# Side-chain changes in a minibinder against a bacterial amidase

The target, N-acetylmuramoyl-L-alanine amidase from Gammaproteobacteria: MLTQHLHVGVTTTFSPYHPQQIAALKSLAINILQRYPDVSPTNIIGHSDVSPGRKSDPGALFPWKELYLSGIGAWYDEETKTKYCKKFQTNLPNKNDILEKLKTYGYGTTKTEDAQVYQQLIRAFQLHFRPENYSGKVDIETVAILYSLVDKYKSSPRST

The starting design, an 82-residue minibinder: DDDDDFSYFFPGLSSSEVLKVIREIFDDAADSLPPGATIQEVVDAFIDALEKAIKKNPGIDPEKIPIYLLYYILNKLLSLFR

In silico complex, binder last:
């Protein structure tokens, strides 16, 4: 049962996932990762990550952080995010810098000169990593999370 | 649409080939399961079916994990045997 309507502090049609189904998914994913230890955490992704704007599954209530805490997939470090939040209070990166980081992390950035395409890409990122607010609007926290993920998984930038 | 989505995870397969592989994984796992199978039995059957599919289909990149497809297939198997 992938879709049950549930109101979760924000108007949404996403439904929570059953704990037994998540436990089964974790068992499956851990076994796959034991067989294929070279799988990068950044390659464990949802449909919305591959197809921003066209697909929204698994949705904002998918427990990406819970999976990460079990060794499955990518998640940002809170300390690094806090550092970037402070830094960006006075100097938020521009759209081109944000797109470069999204591309470095692994998102497709084609046709993002179109504002709706850009908003859909930001929304897809938020669905995965900042599900508390997936409006598709750039804000300090979204950019801080993005920079934290790139630092953690894709090589540290030296001048931020 | 879905063809582009599949090409990321299955670069050597057409969309019709991907759909066939997904069906074969599901059918292989389901055919091996008794009525009233436990969750772990379903997980084990799915793992075995997936491994067969990877060995049979060199276009599957095992370093890319489509967690949404895995969840979808797993949930359908659980619904049949739970």

The site combines a helical face of the target, from Gln20 to Arg35, with the loop that follows and a stretch around Asn43 and Ile45. The binder meets it with its second and third helices, the loop between them and its N-terminal loop. All structures and binding effects here are predictions from modelled interfaces, not measurements. Each round alters the best design so far, called the parent.

## 1. Ile54Lys

Binder Ile54, in helix 2, rests against target Tyr36. Once Ile54Lys is introduced, the design is predicted to bind far more weakly, and the parent stays. No reliable pose emerges, but a flexible, charged chain plausibly makes a poor cover for the aromatic ring.

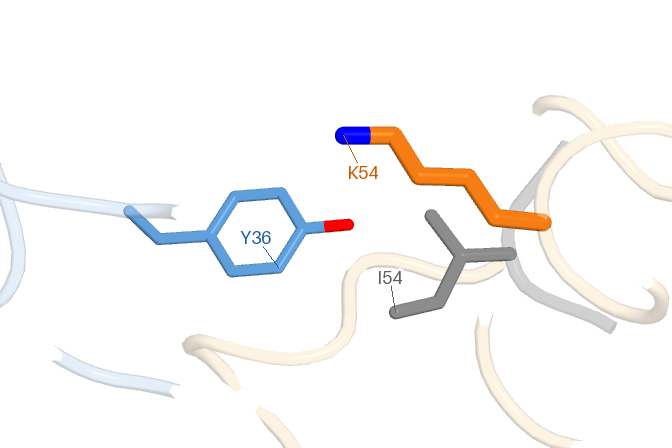
Ile54Lys beside target Tyr36, with the old side chain gray, the new one orange and target residues blue. Only one of the repeated predictions is pictured each time, with dashes for its possible hydrogen bonds; some don't hold up in repeat predictions, and the text doesn't count them.

## 2. Phe6Tyr + Ile47Ala + Ile65Leu

Binder Phe6 has no lasting target contact, Ile47 in helix 2 touches target Leu28 and Asn31, and loop residue Ile65 meets target Val39 and Ile44. Upon these changes, the modelled complex forms more readily, and all three are carried forward.

Leu65 trades target Val39 for Ile32 and keeps its backbone hydrogen bond to target Asn43, while Tyr6 remains unengaged. Binder Asp44 gains a hydrogen bond to target Asn31, and binder Asp48 a salt bridge to target Arg35. The smaller Ala47 may let helix 2 settle closer, although no change is tested alone.

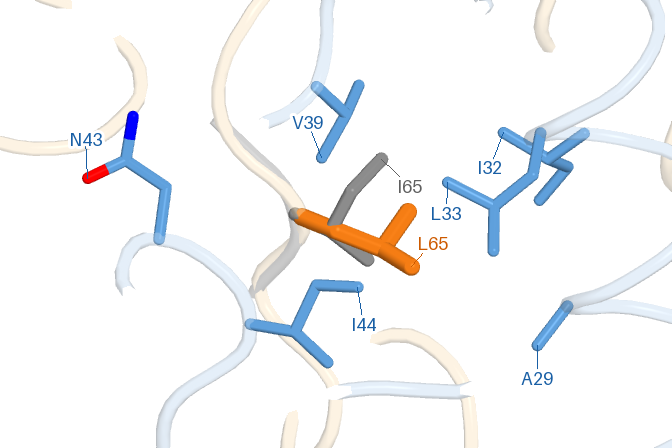
Ile65Leu among target residues including Ile32, Val39, Asn43 and Ile44.

## 3. Leu50Lys

Binder Leu50, in helix 2, lies against target Ile32. Should Leu50Lys be made, recognition of the target is expected to deteriorate sharply, so the parent stands. The variant has no dependable pose. Burying a charge against an isoleucine is the likely cost.

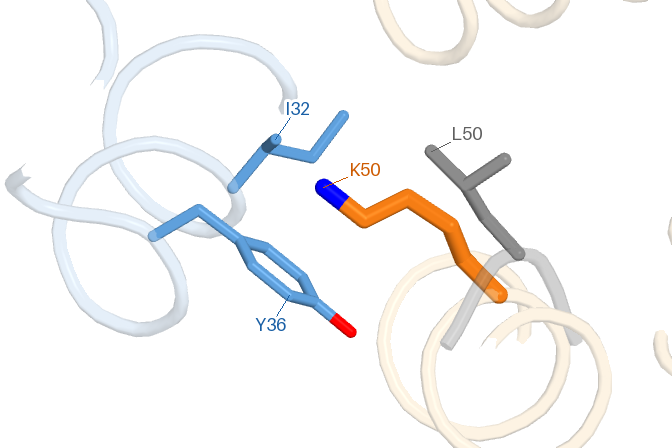
Leu50Lys near target Ile32 and Tyr36, with the variant laid onto the parent's pose.

## 4. Gln40Tyr + Asn75Leu

Binder Gln40, in helix 2, hydrogen-bonds to target Ser27, and Asn75, in helix 3, touches target Gln21. The variant's predicted interaction loses much strength against the parent, and both changes are dropped. Tyr40 only grazes the serine. Leu75 still meets the glutamine, but binder Tyr71 loses its hydrogen bond to it. These polar partners may need polar neighbours.

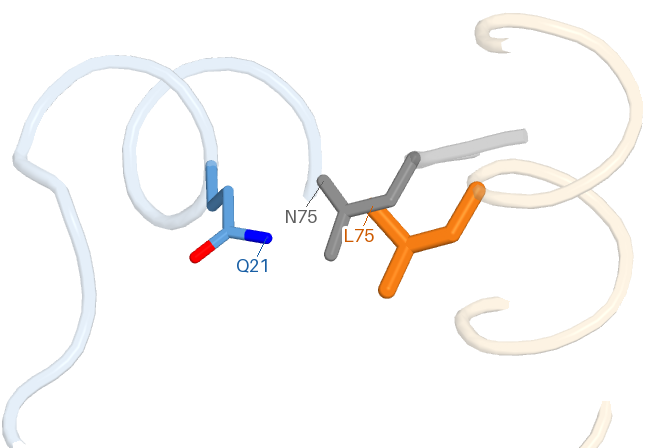
Asn75Leu beside target Gln21.

## 5. Val43His

Binder Val43, in helix 2, sits against target Ala24, Ser27 and Leu28. The model indicates severely impaired binding for Val43His, which is discarded. No convincing pose is found, perhaps because a larger, polar ring cannot fit where the helices approach closely.

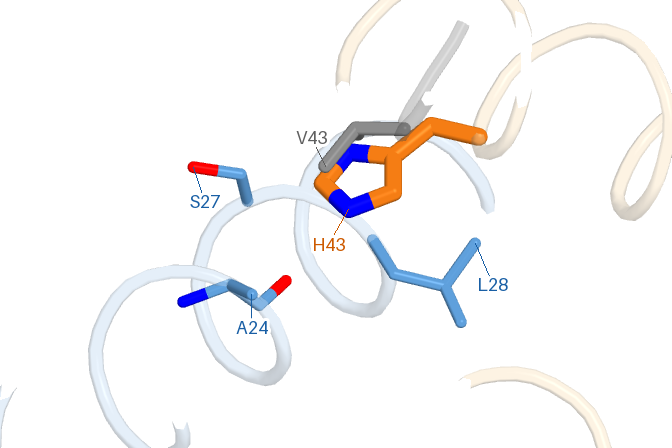
Val43His facing target Ala24, Ser27 and Leu28.

## 6. Glu63Trp + Leu74Ala

Binder loop residue Glu63 lies near the like charge of target Asp38 and bonds through its backbone to target Asn43. Binder Leu74, in helix 3, covers target Ala24, Leu25 and Leu28. With both replaced, the design becomes a much weaker binder in the model, and the parent remains.

Trp63 reaches target Tyr36 and Asp38 but lacks the backbone bond, while Ala74 retains only target Leu25. Either loss could outweigh any relief of charge repulsion.

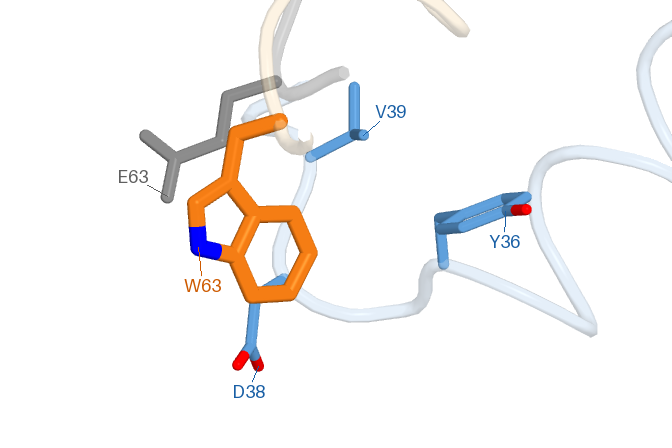
Glu63Trp near target Tyr36, Asp38 and Val39.

## 7. Asp5Leu + Ile54Val + Leu65Thr

Binder Asp5 hydrogen-bonds to target His47 and Ser51 and pairs with target Arg54. Binder Ile54 touches target Tyr36, and Leu65 meets target Ile32 and Ile44. Upon these changes, the complex is predicted to form far less readily, and none is kept. No trustworthy pose results. Removing a charge and trimming hydrophobic side chains could each contribute.

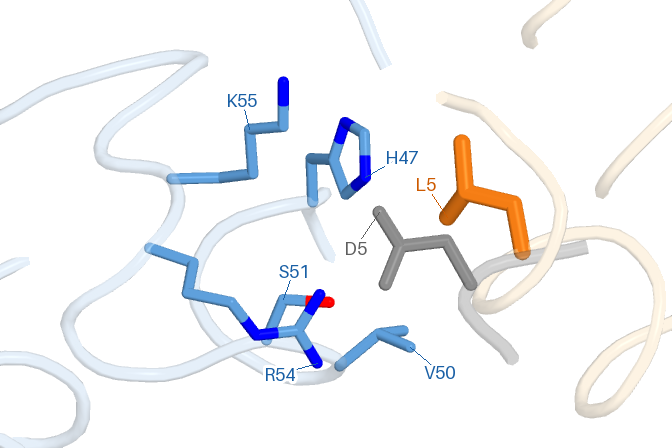
Asp5Leu near target His47, Ser51 and Arg54.

## 8. Ile39Tyr + Ala47Trp + Asp48Tyr

Along binder helix 2, Ile39 skims target Ala24, Ala47 meets target Asn31 and Arg35, and Asp48 forms a salt bridge with that arginine. Should all three become aromatic, predicted recognition deteriorates greatly, leaving the parent in place.

Trp47 spreads over target Asn31, Ile32 and Arg35, but neither tyrosine holds a contact. The salt bridge disappears, as does binder Asp44's bond to target Asn31, suggesting that the added bulk cannot replace these polar pairings.

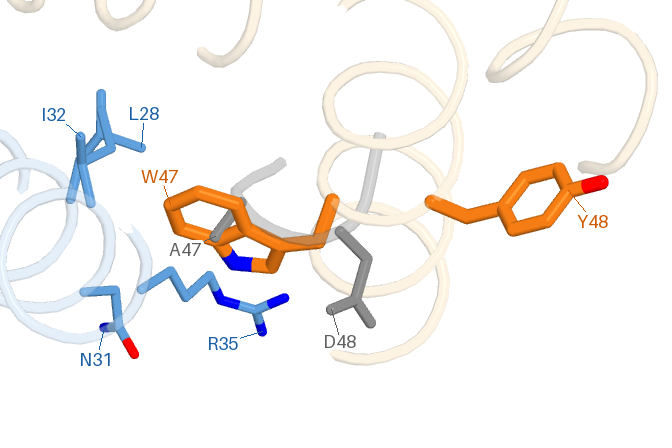
Ala47Trp and Asp48Tyr near target Leu28, Asn31, Ile32 and Arg35.

## 9. Ile67Val

Binder Ile67, in helix 3, nestles among target Leu25, Ile44, Ile45, Trp64 and Leu67. The variant's modelled interaction loses strength against the parent, so isoleucine stays. Val67 keeps the backbone bond to target Ile45 and touches target Phe62, but no longer reaches either leucine. Being a carbon shorter, it probably underfills the pocket.

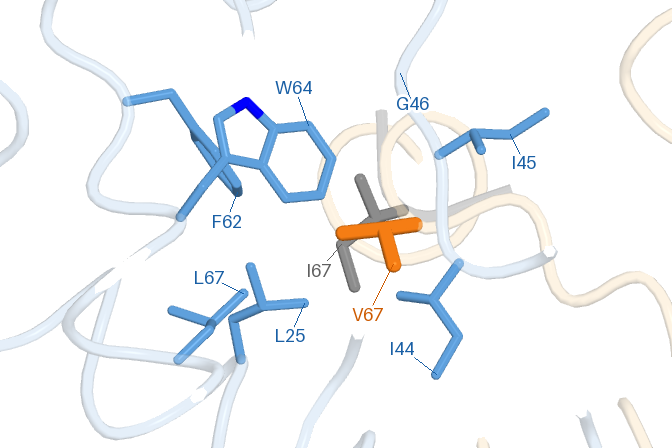
Ile67Val among target residues including Leu25, Ile44, Phe62, Trp64 and Leu67.

## 10. Lys64Tyr

Binder Lys64, in the loop before helix 3, touches target Asn43. The model reports improved binding for Lys64Tyr, which becomes the parent.

Tyr64 also covers target Ile45, and binder Leu65 gains a backbone hydrogen bond to that residue. Binder Tyr68 picks up target Asp57 and Pro58, while binder Phe9 lets go of target Ile45 and Val50. The ring probably suits the isoleucine better than a lysine does and steadies the backbone pairing.

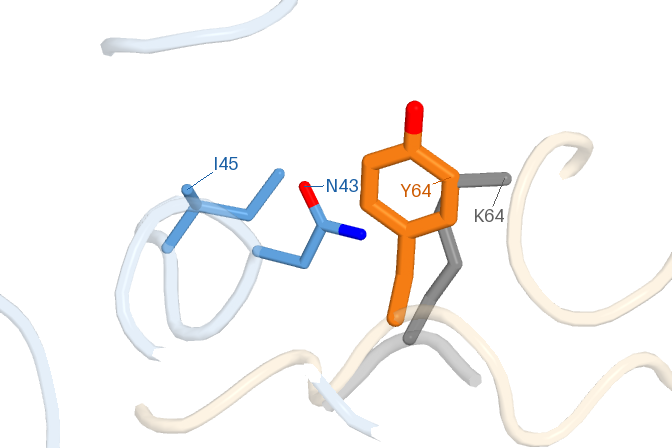
Lys64Tyr beside target Asn43 and Ile45.

## 11. Leu70Ala

Binder Leu70, in helix 3, contacts target Ile32. Once it is shortened to alanine, the design is expected to bind far more weakly, and the change is rejected. Ala70 merely brushes target Leu25 and Leu28, probably leaving a gap in the hydrophobic centre of the interface.

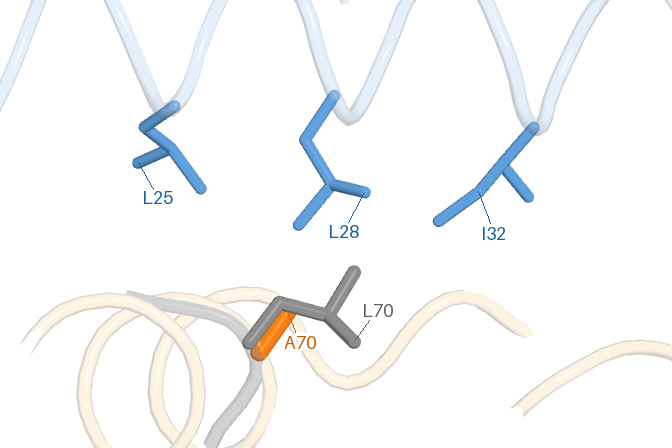
Leu70Ala facing target Leu25, Leu28 and Ile32.

## 12. Asp5Asn + Pro66Val

Binder Asp5 engages target His47, Ser51 and Arg54, while loop residue Pro66 lightly touches target Ile45. Upon these changes, the computed complex forms much less readily, and the parent is retained.

The binder adopts another pose, with Asn5 unengaged and Val66 against target Ile32, Tyr36 and Val39. Losing either the charge or the proline's restraint on the loop might be responsible.

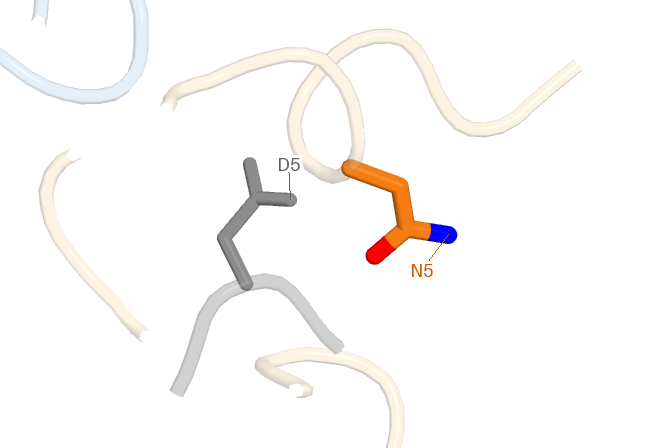
Asp5Asn, with the old binder laid onto the new pose and no target residue close enough to draw.

## 13. Tyr8Phe + Asp44Ala

Binder Tyr8 lies on target Ile45 and Val50, and binder Asp44 hydrogen-bonds to target Asn31. Should both be replaced, recognition is predicted to continue essentially unaltered, and the parent stays. Phe8 preserves the ring's contacts, while Ala44 gives up the bond and just reaches target Arg35. Neither polar group seems essential in this parent.

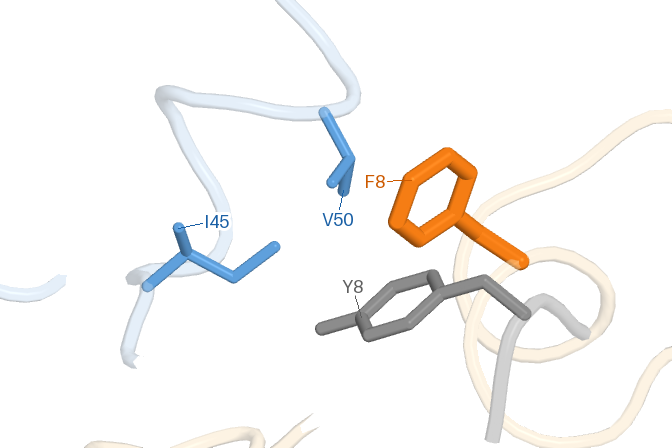
Tyr8Phe beside target Ile45 and Val50.

## 14. Lys20Arg + Tyr68Met

Binder Lys20, in helix 1, makes no steady target contact, whereas Tyr68, in helix 3, touches target Tyr17, Asp57 and Pro58. The variant's predicted interaction gains strength over the parent, and both changes are adopted.

Arg20 remains unengaged, and Met68 keeps target Asp57 and Pro58. Binder Tyr8 now meets target Gly46 and His47 and hydrogen-bonds to the backbone of target Ile45, although binder Asp5 loses its bond to target Ser51. The slimmer methionine may make room for Tyr8, but its effect is not isolated.

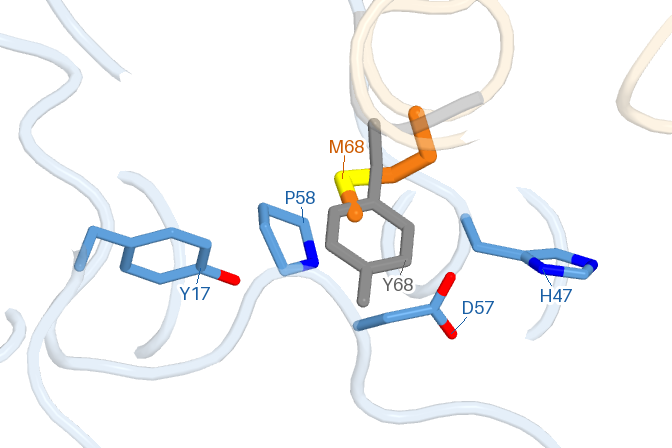
Tyr68Met near target Tyr17, His47, Asp57 and Pro58.

## 15. Leu50Glu

Binder Leu50 still rests on target Ile32. The model predicts impaired binding for Leu50Glu, so leucine is kept. In a changed pose, Glu50 forms a salt bridge with target Arg35 and a hydrogen bond with target Tyr36, abandoning the isoleucine. Taken with Leu50Lys, this suggests that neither charge substitutes for hydrophobic contact here.

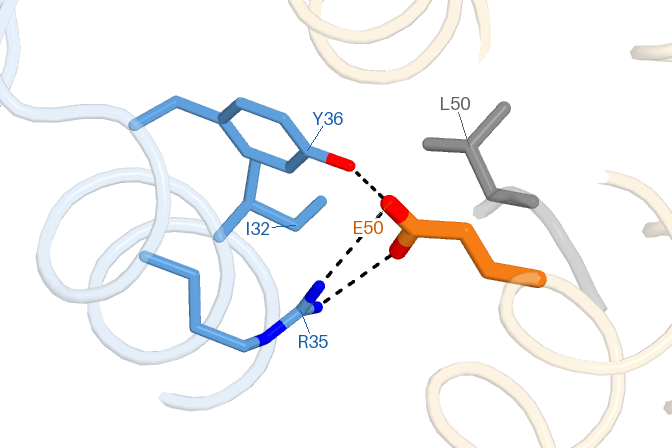
Leu50Glu near target Ile32, Arg35 and Tyr36.

## 16. Val43Lys + Glu63Leu

Binder Val43 touches target Ser27 and Leu28, while Glu63 adjoins target Asp38 and bonds through its backbone to target Asn43. Once both are replaced, the design becomes a weaker binder in the prediction, and the parent stands.

The pose shifts. Lys43 hydrogen-bonds to target Ser27 and Asn31, and Leu63 meets target Asp38 and Val39 without the backbone bond. Crowding at position 43 would agree with the histidine result, though either change could be responsible.

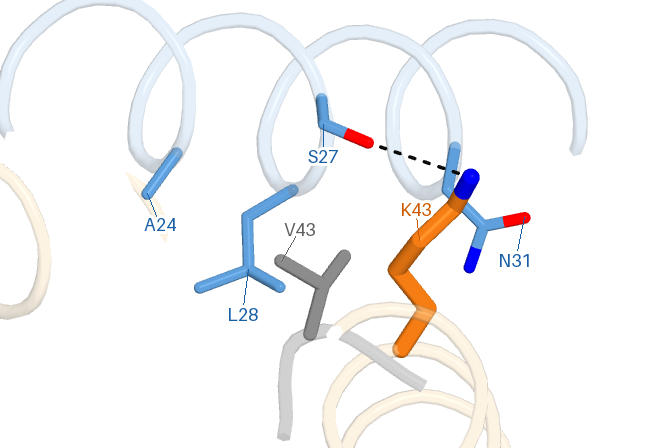
Val43Lys facing target Ala24, Ser27, Leu28 and Asn31.

## What the target asks of a binder

The best design is that of round 14, carrying Phe6Tyr + Lys20Arg + Ile47Ala + Lys64Tyr + Ile65Leu + Tyr68Met. It has a confidently modelled interface and is predicted to bind far better than the start.

Its sequence: DDDDDYSYFFPGLSSSEVLRVIREIFDDAADSLPPGATIQEVVDAFADALEKAIKKNPGIDPEYLPIMLLYYILNKLLSLFR

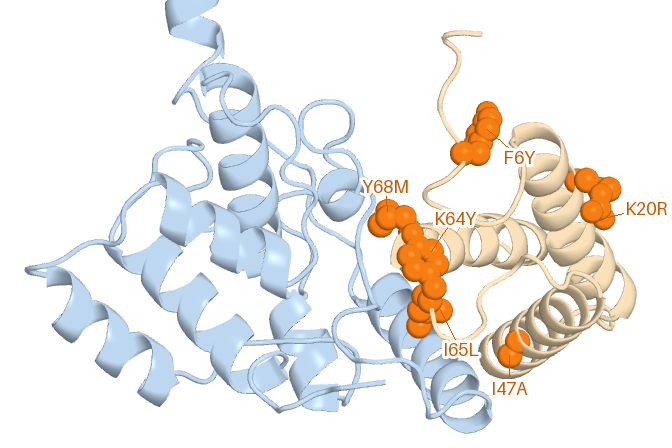
The final complex, with the target pale blue, the binder pale orange and side chains that differ from the start as orange spheres.

The predictions favor an aliphatic core. Binder Leu50 and Leu70 cover target Ile32, binder Ile54 meets target Tyr36, and binder Ile67 fills the pocket by target Leu25 and Trp64. Binder Leu74 extends this surface, though its importance is not tested alone. Beside the core, an aromatic residue at binder position 64 is favored over target Ile45, where the backbones pair.

Compact side chains appear to suit binder positions 43 and 47. On evidence from combined changes only, the predictions also favor methionine at binder position 68 and polar partners at the rim: binder Gln40 for target Ser27, and binder Asp48 for target Arg35. They argue against placing charges at binder positions 50 and 54, shortening Ile67 or Leu70, and crowding helix 2 with large rings.